Side-chain replacements in a minibinder against dolichyl-phosphate beta-glucosyltransferase

The target is a dolichyl-phosphate beta-glucosyltransferase from the DPANN group.

Target sequence: MKSISLIIPAYNEEKNIIYTIDRLYNFLQNNKIDYEEIIITEDGSSDSTAEVIRKNIPNYKGLRLITRNKNVGRGFALTNALKEAKGEYALYMDVDLATDLHHIKDAIAHLNNGSSIAVGSRYLASGTAKRTFKRAFFSKVFNLATRIILNSDITDHQCGFKAFKRSDIIPLLDKLRDMRWFWDTEIIIKAKRAGLKVTEFPVVWEEQQATNVRIARDSGRMFSGILKVWLELNRPGFKR

Starting binder sequence: SRRDRRILAALERMERVLRALRRILRRVAADPREYREYRAEFGDGAFDDFFRGLDRVIDAVRREQRALRRRR

Computed backbone of the complex, before any changes:
């Protein structure tokens, strides 16, 4: 059985992080899911997030904290955690646990079946989304642009539930340039261009507004990311 | 060069796609009922932020086109 590192990125979550950890541990225990470690990759919180986690490490088997002094971005925090993880597989999920945790087994099955990346999708099956088209609007426009411009067949590049075969991904990590939210798309595109198998699977999830609002608020960076990746892959000598 | 012409053609196609998306979004934003519903759902300025981001990338694409044309 392949070892798995579970990764949760956190920034300014002092009030919620222990609840999140406890929910994850209860799920893993109740479902008898083996894991190598659970990494909270903390990105320079201004509140007591890191301290709260550190005090609770003895209470949770395999809990590990990776922390920074300065906020750089979600993408940097995820890259760092993937490099420091010990599992043969790594799976990251968002701190709100919006994606149904039963999908951990789906993700592992896809990696066992040859995928280098298994990506959850909120948009593959009609029964997985509990929200109207309007709440997904900006996300769907972004994914359409990515599909057309970067020639991708992925429906949900930005889903915060992704599993990796670490040995396949580690060579790509130094090539990822985005430190923030476009990271989720960049790793998929660059993995596909490296010839790695990226598999998308439907997830049951309870939508939070965060992803759609983040895409709207950070749209300049998100669309710029599409162009920058295109230039990196198609124009010799381009540097970000 | 032949590579530069290929890249330029691809950038022109990319610009057309981005402009088409902008036109679609403008039609949605021009409908007062739809705009009010989106504002209620996502807060003030969401469409404005999205349009600014899209306009910035369109401008960046055009700058890359001009840079390639000048190499001729």
């Amino acid at each position: 059985m392949k070892s798995i590192s579970l990764i949760i990125p956190a920034y300014n979550e002092e009030k919620n992080i222990i609840y999140t950890i406890d929910r994850l541990y209860n799920f893993l225990q109740n479902n008898k899911i083996d894991y190598e470690e659970i990494i909270i990759t903390e990105d320079g919180s201004s509140d007591s997030t890191a301290e709260v986690i550190r005090k609770n490490i003895p209470n949770y088997k395999g809990l590990r904290l990776i922390t920074r002094n300065k906020n750089v971005g979600r993408g940097f925090a995820l890259t760092n955690a993937l490099k420091e993880a010990k599992g043969e597989y790594a799976l990251y999920m968002d701190v709100d646990l919006a994606t149904d945790l039963h999908h951990i087994k789906d993700a592992i099955a896809h990696l066992n079946n040859g995928s280098s990346i298994a990506v959850g999708s909120r948009y593959l099956a009609s029964g997985t989304a509990k929200r109207t088209f309007k709440r997904a609007f900006f996300s769907k426009v972004f994914n359409l642009a990515t599909r057309i411009i970067l020639n991708s067949d992925i429906t949900d590049h930005q889903c915060g539930f992704k599993a990796f075969k670490r040995s396949d991904i580690i060579p790509l990590l130094d090539k990822l340039r985005d430190m923030r939210w476009f990271w989720d798309t960049e790793i998929i595109i660059k993995a596909k261009r490296a010839g790695l198998k990226v598999t998308e699977f439907p997830v049951v999830w309870e939508e939070q507004q965060a992803t759609n609002v983040r895409i709207a608020r950070d749209s300049g960076r998100m669309f710029s990311g599409i162009l920058k990746v295109w230039l990196e892959l198609n124009r010799p000598g381009f540097k970000r | 060069s032949r590579r530069d012409r290929r890249i330029l053609a691809a950038l022109e196609r990319m610009e057309r796609v981005l402009r088409a998306l902008r036109r679609i979004l403008r039609r949605v934003a021009a409908d007062p009922r739809e705009y009010r519903e989106y504002r209620a759902e996502f807060g003030d300025g969401a469409f404005d932020d999205f349009f600014r981001g899209l306009d910035r990338v369109i401008d960046a694409v055009r700058r890359e086109q001009r840079a390639l044309r000048r190499r001729r």

Nothing here comes from measurement; every structure and every effect on binding is a prediction.

Once Y38L/G53A is made in the starting binder, our initial reference, the predicted interaction is severely undermined. Tyr38, on binder helix 2, lies against the target's Lys134 and Phe137, whereas the shorter leucine reaches only Phe137. On helix 3, Gly53 grazes the target's Ser219, Gly220 and Phe223, and alanine settles against Ser219. Binder Glu41 and Phe42 lose hold of target Arg135, suggesting that helix 2 loosens, though either replacement could be responsible.

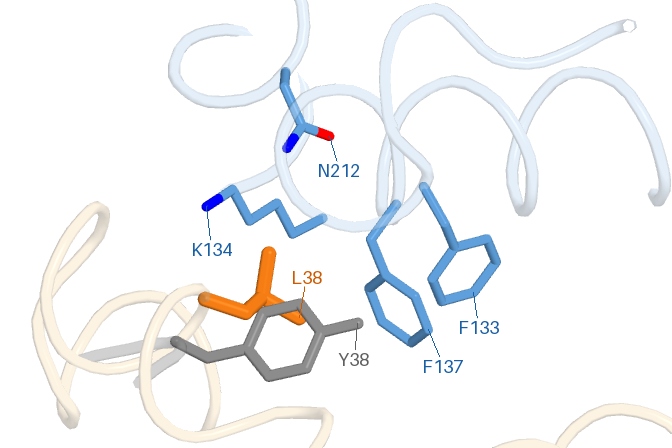
Y38L near target Lys134 and Phe137, with the old side chain gray, the new one orange and target residues blue. In every panel, a dashed line is a polar contact in that particular model; the text follows the consensus of the predictions, so the two can differ.

The A30R/G53A mutant is expected to bind far less tightly than the reference. Ala30, on binder helix 1, has no stable target contact, and the mutant cannot be placed on the target with confidence. Since both mutants so far share G53A, one inference is that even a methyl group crowds this spot, although Arg30 may also contribute.

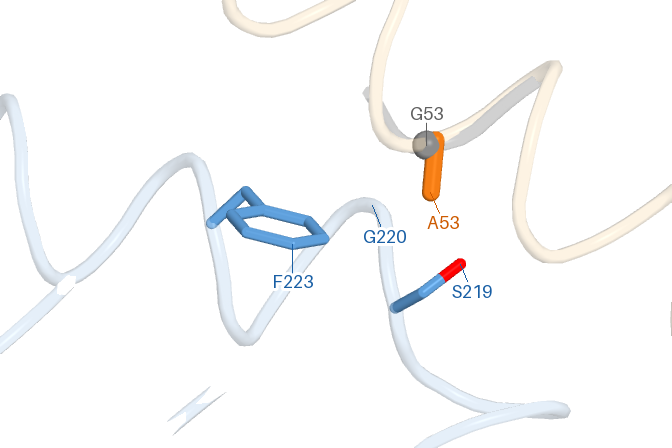
G53A, overlaid on the reference pose, beside target Ser219, Gly220 and Phe223.

Regarding the target, L21V/F50S is a much worse predicted binder than the reference. Phe50, on binder helix 3, nestles among the target's Phe138, Val141, Ser219 and Phe223. Serine hydrogen-bonds to Ser219 and the Ala216 backbone but gives up Val141 and Phe223, probably a poor trade on so hydrophobic a surface. On helix 1, shrinking Leu21 to valine moves its contact from target Ala145 to Val141, while binder Val17 and Leu18 lose target Ile148 and Ile149.

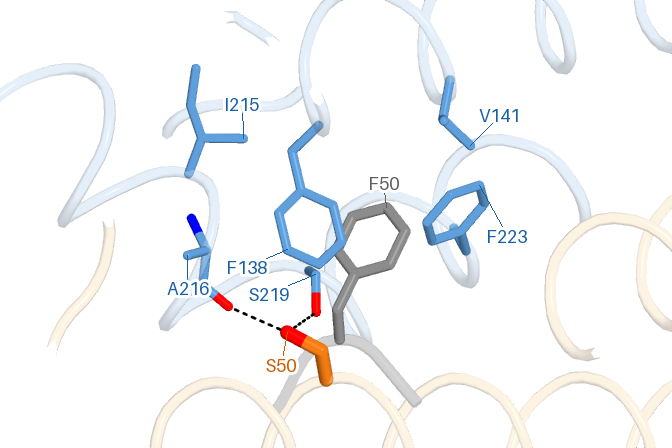
F50S among target Phe138, Val141, Ala216, Ser219 and Phe223.

With R3W/I7T, the modelled interaction is weakened. Both positions lie early in binder helix 1. Tryptophan keeps Arg3's contact with target Pro236 and adds Arg235, while threonine keeps Ile7's contact with target Trp230 and drops Arg235. A smaller, more polar residue may cover Trp230 less well, but the two effects cannot be separated.

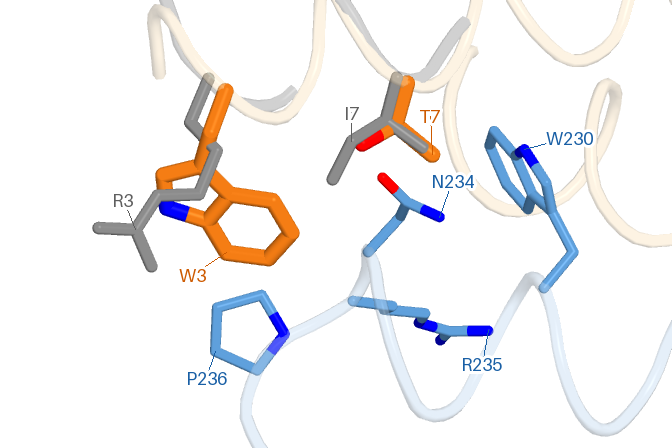
R3W and I7T beside target Trp230, Arg235 and Pro236.

The I24L/R71E mutant may well bind more tightly than the reference, according to the prediction. Arg71, at the end of binder helix 3, sits near the target's Arg235, positive against positive, and glutamate turns that repulsion into a salt bridge. Position 24, on helix 1, has no lasting target contact with either side chain, so the charge reversal is the likelier cause, though it is not tested alone. This mutant becomes the reference.

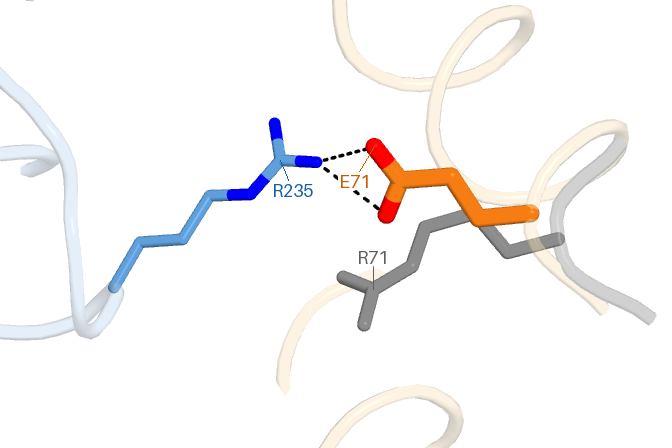
R71E next to target Arg235.

As a binder, F42Y/F50H is predicted to be far worse than the reference. Phe42, on binder helix 2, touches the target's Lys134, Arg135, Phe138, Asn212 and Val213, and Phe50 covers the adjoining hydrophobic patch. Both replacements make a ring more polar, and no reliable pose emerges. Histidine may suit that patch poorly, but there are no contacts to confirm it.

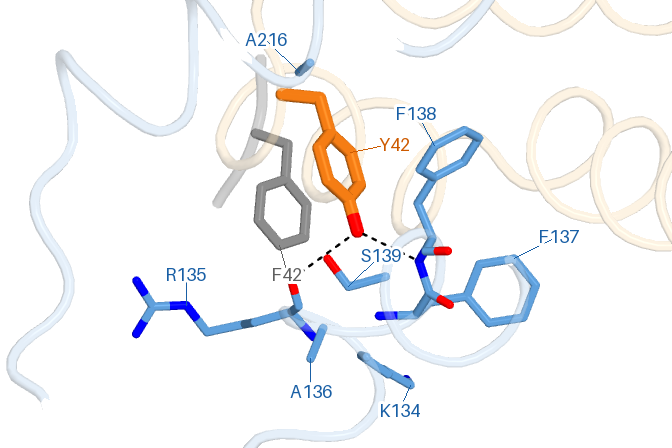
F42Y near target Lys134, Arg135, Phe137 and Phe138.

Once L54V/E64P is made, the computed interaction is greatly weakened. On binder helix 3, Leu54 rests on target Phe223, while Glu64 touches target Leu231 and forms a salt bridge with Arg235. The mutant's placement is uncertain, so only general chemistry guides us: valine has less reach, and proline both removes the charge and tends to break helices.

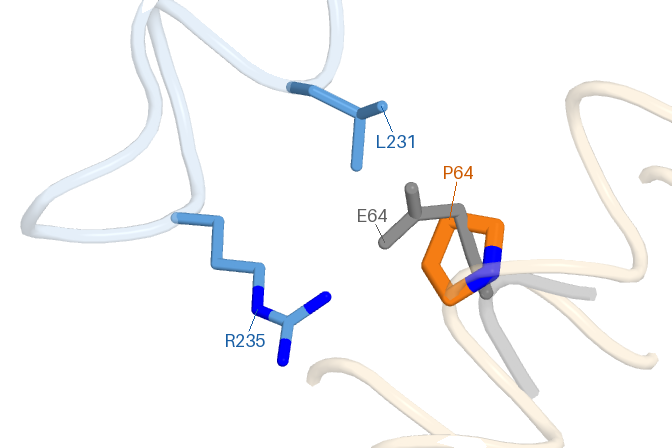
E64P, overlaid on the reference pose, near target Leu231 and Arg235.

The F50I/R56S mutant is expected to bind much less tightly than the reference. Isoleucine retains only target Phe138 from Phe50's broad set of partners, and binder Ala46 and Phe47 lose that same residue. Arg56, also on helix 3, merely brushes target Gly220, so its replacement by serine forfeits little contact. Position 50 appears to need a large ring as well as hydrophobicity.

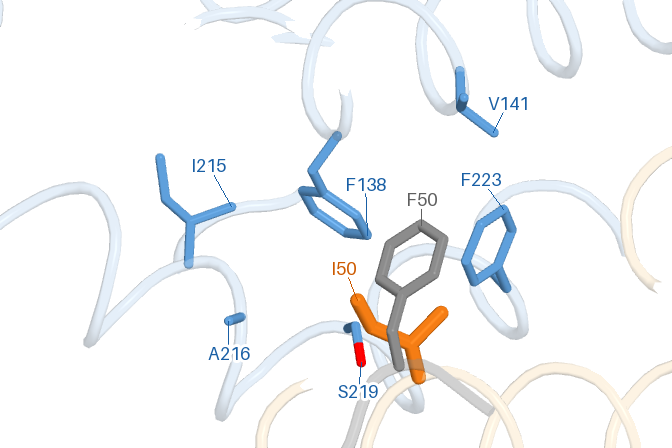
F50I among target Phe138, Val141, Ser219 and Phe223.

Regarding the target, L18M/L25F is a worse predicted binder than the reference. On binder helix 1, methionine swaps Leu18's contact with target Ile149 for Phe223. Phenylalanine keeps Leu25's partners, target Phe137 and Val141, and adds Phe138. However, binder Val17 and Leu21 come away from target Ile148 and Ala145, so the added bulk may push the helix out of place.

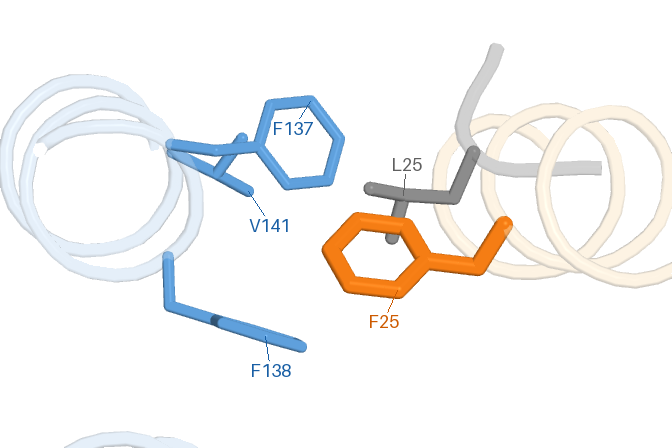
L25F against target Phe137, Phe138 and Val141.

With L21M/Y38I, the predicted interaction is badly undermined. Methionine at binder position 21 keeps target Ala145 and extends to Leu144. Isoleucine at 38 touches target Phe137 and Phe138 but loses Lys134, as does binder Phe42. As with leucine, an aliphatic side chain seems a poor substitute for Tyr38, though methionine may share the blame.

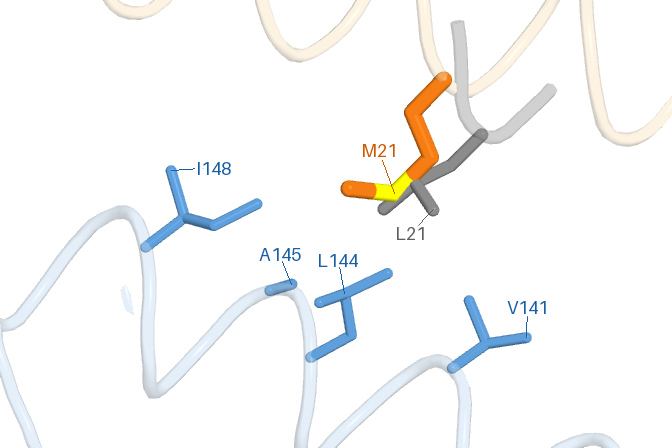
L21M near target Val141, Leu144, Ala145 and Ile148.

The L25V/F42Y mutant is predicted to bind more tightly than the reference. The smaller Val25 still touches target Phe137 and Val141. Binder Tyr42 lies against the target's Arg135, Phe137, Phe138 and Asn212, and adds hydrogen bonding to the backbone at Lys134, Arg135, Phe137 and Phe138. Its hydroxyl plausibly anchors helix 2, while valine may let helix 1 settle, as binder Val17 gains target Ile149 and Leu18 gains Phe223. The earlier F42Y/F50H result therefore points toward the histidine. Both replacements join I24L/R71E in the new reference.

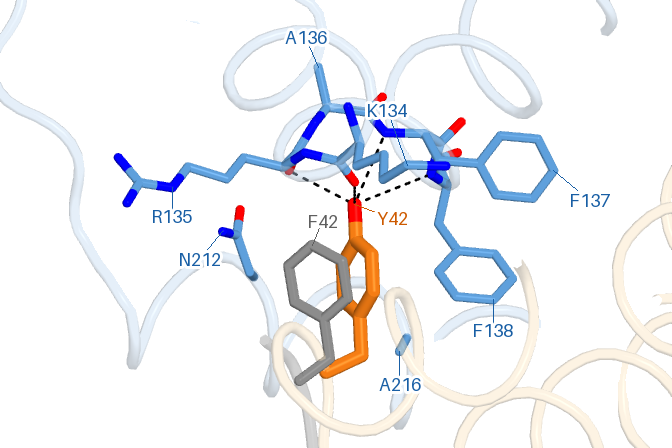
F42Y beside target Lys134, Arg135, Phe137, Phe138 and Asn212.

Made in this reference, Y38L/G53A gives a far worse predicted binder. This time binder Leu38 keeps both target Lys134 and Phe137, so losing the lysine cannot be the whole explanation for this pair. Binder Ala53 presses on target Gly220, while its neighbors Asp49 and Phe50 lose target Arg217 and Ser219. That fits crowding at position 53, without proving it.

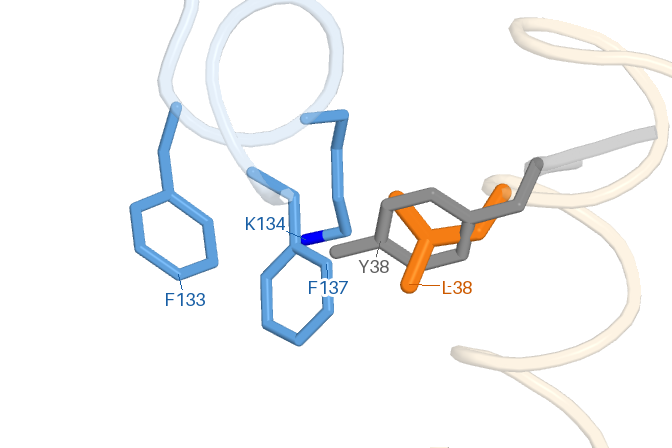
Y38L near target Phe133, Lys134 and Phe137.

Once R3Y/L68I is made, the modelled interaction stays about as in the reference. Binder Tyr3 keeps the contact with target Pro236 and adds a hydrogen bond to the Asn234 backbone. Ile68, on helix 3, touches target Arg235 just as leucine does. These edge positions seem tolerant, and the reference is unchanged.

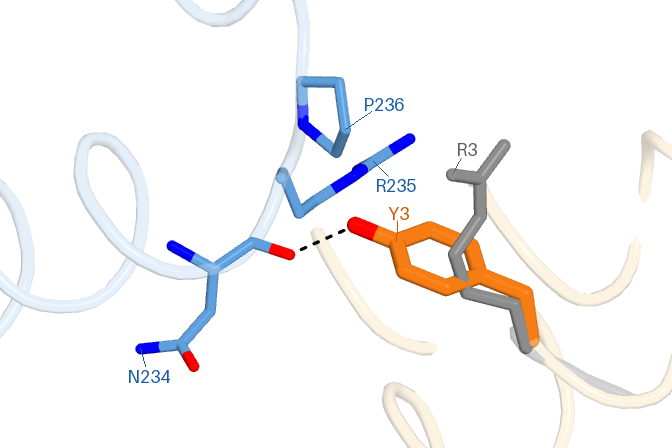
R3Y beside target Asn234, Arg235 and Pro236.

The Y42F/F50E mutant is expected to bind far less tightly than the reference. Binder Glu50 hydrogen-bonds to target Ser219 but loses Val141 and Phe223, and it brings a charge to a hydrophobic patch. Binder Phe42 has no stable target contact, and Glu34 and Glu37 on the same helix release target Lys134. Because Phe42 sits well in earlier references, Glu50 probably contributes to this disruption.

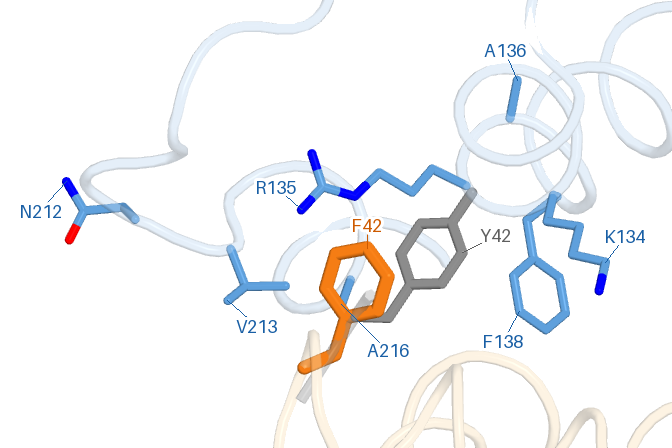
Y42F near target Lys134, Arg135, Phe138 and Asn212.

Regarding the target, F47H/E71K is a worse predicted binder than the reference. On binder helix 3, histidine keeps Phe47's contact with target Phe138, though with a more polar ring. Lys71 loses the salt bridge to target Arg235 and finds no other partner. This agrees with a preference for negative charge there, although histidine may add to the cost.

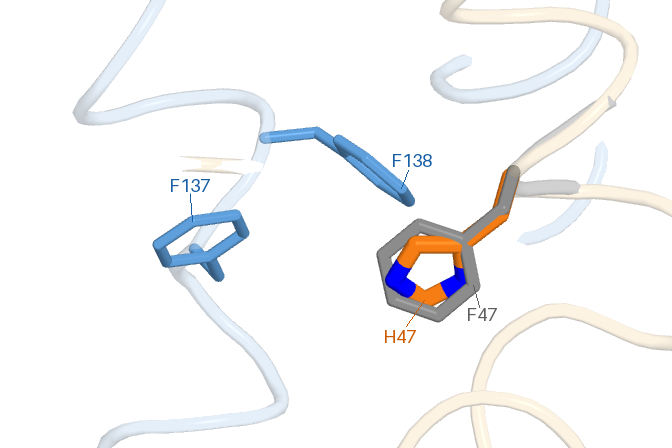
F47H beside target Phe137 and Phe138.

The best design overall is I24L/L25V/F42Y/R71E, which has a confidently modelled interface and is predicted to bind far better than the starting binder.

Final binder sequence: SRRDRRILAALERMERVLRALRRLVRRVAADPREYREYRAEYGDGAFDDFFRGLDRVIDAVRREQRALRRER

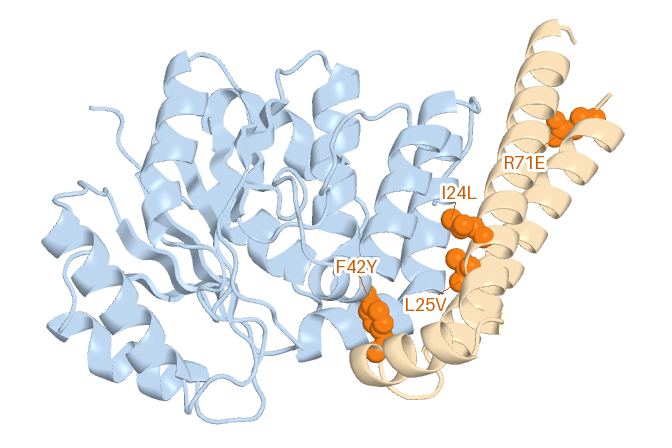
The final complex, with the target pale blue, the binder pale orange and side chains that differ from the start as orange spheres.

For this target, the predictions favor a hydrophobic binder face with charged residues at its ends, although the paired replacements leave each single preference an inference. On binder helix 1, Ile7, Leu11 and Met14 cover target Trp230, while Val17, Leu18, Leu21 and a compact Val25 follow the target's surface from Ile149 to Phe137. On helix 3, Leu54, Val57 and Val61 cover target Phe223 and Leu227.

Aromatic rings are favored around target Phe137 and Phe138: tyrosine at binder positions 38 and 42, and phenylalanine at 47 and especially 50. Glutamates at binder positions 34, 37, 41, 64 and 71 complement the target's Lys134, Arg135 and Arg235. The predictions argue against a smaller or polar residue at 50, alanine in place of Gly53, added bulk at 25, proline within helix 3 and positive charge at 71.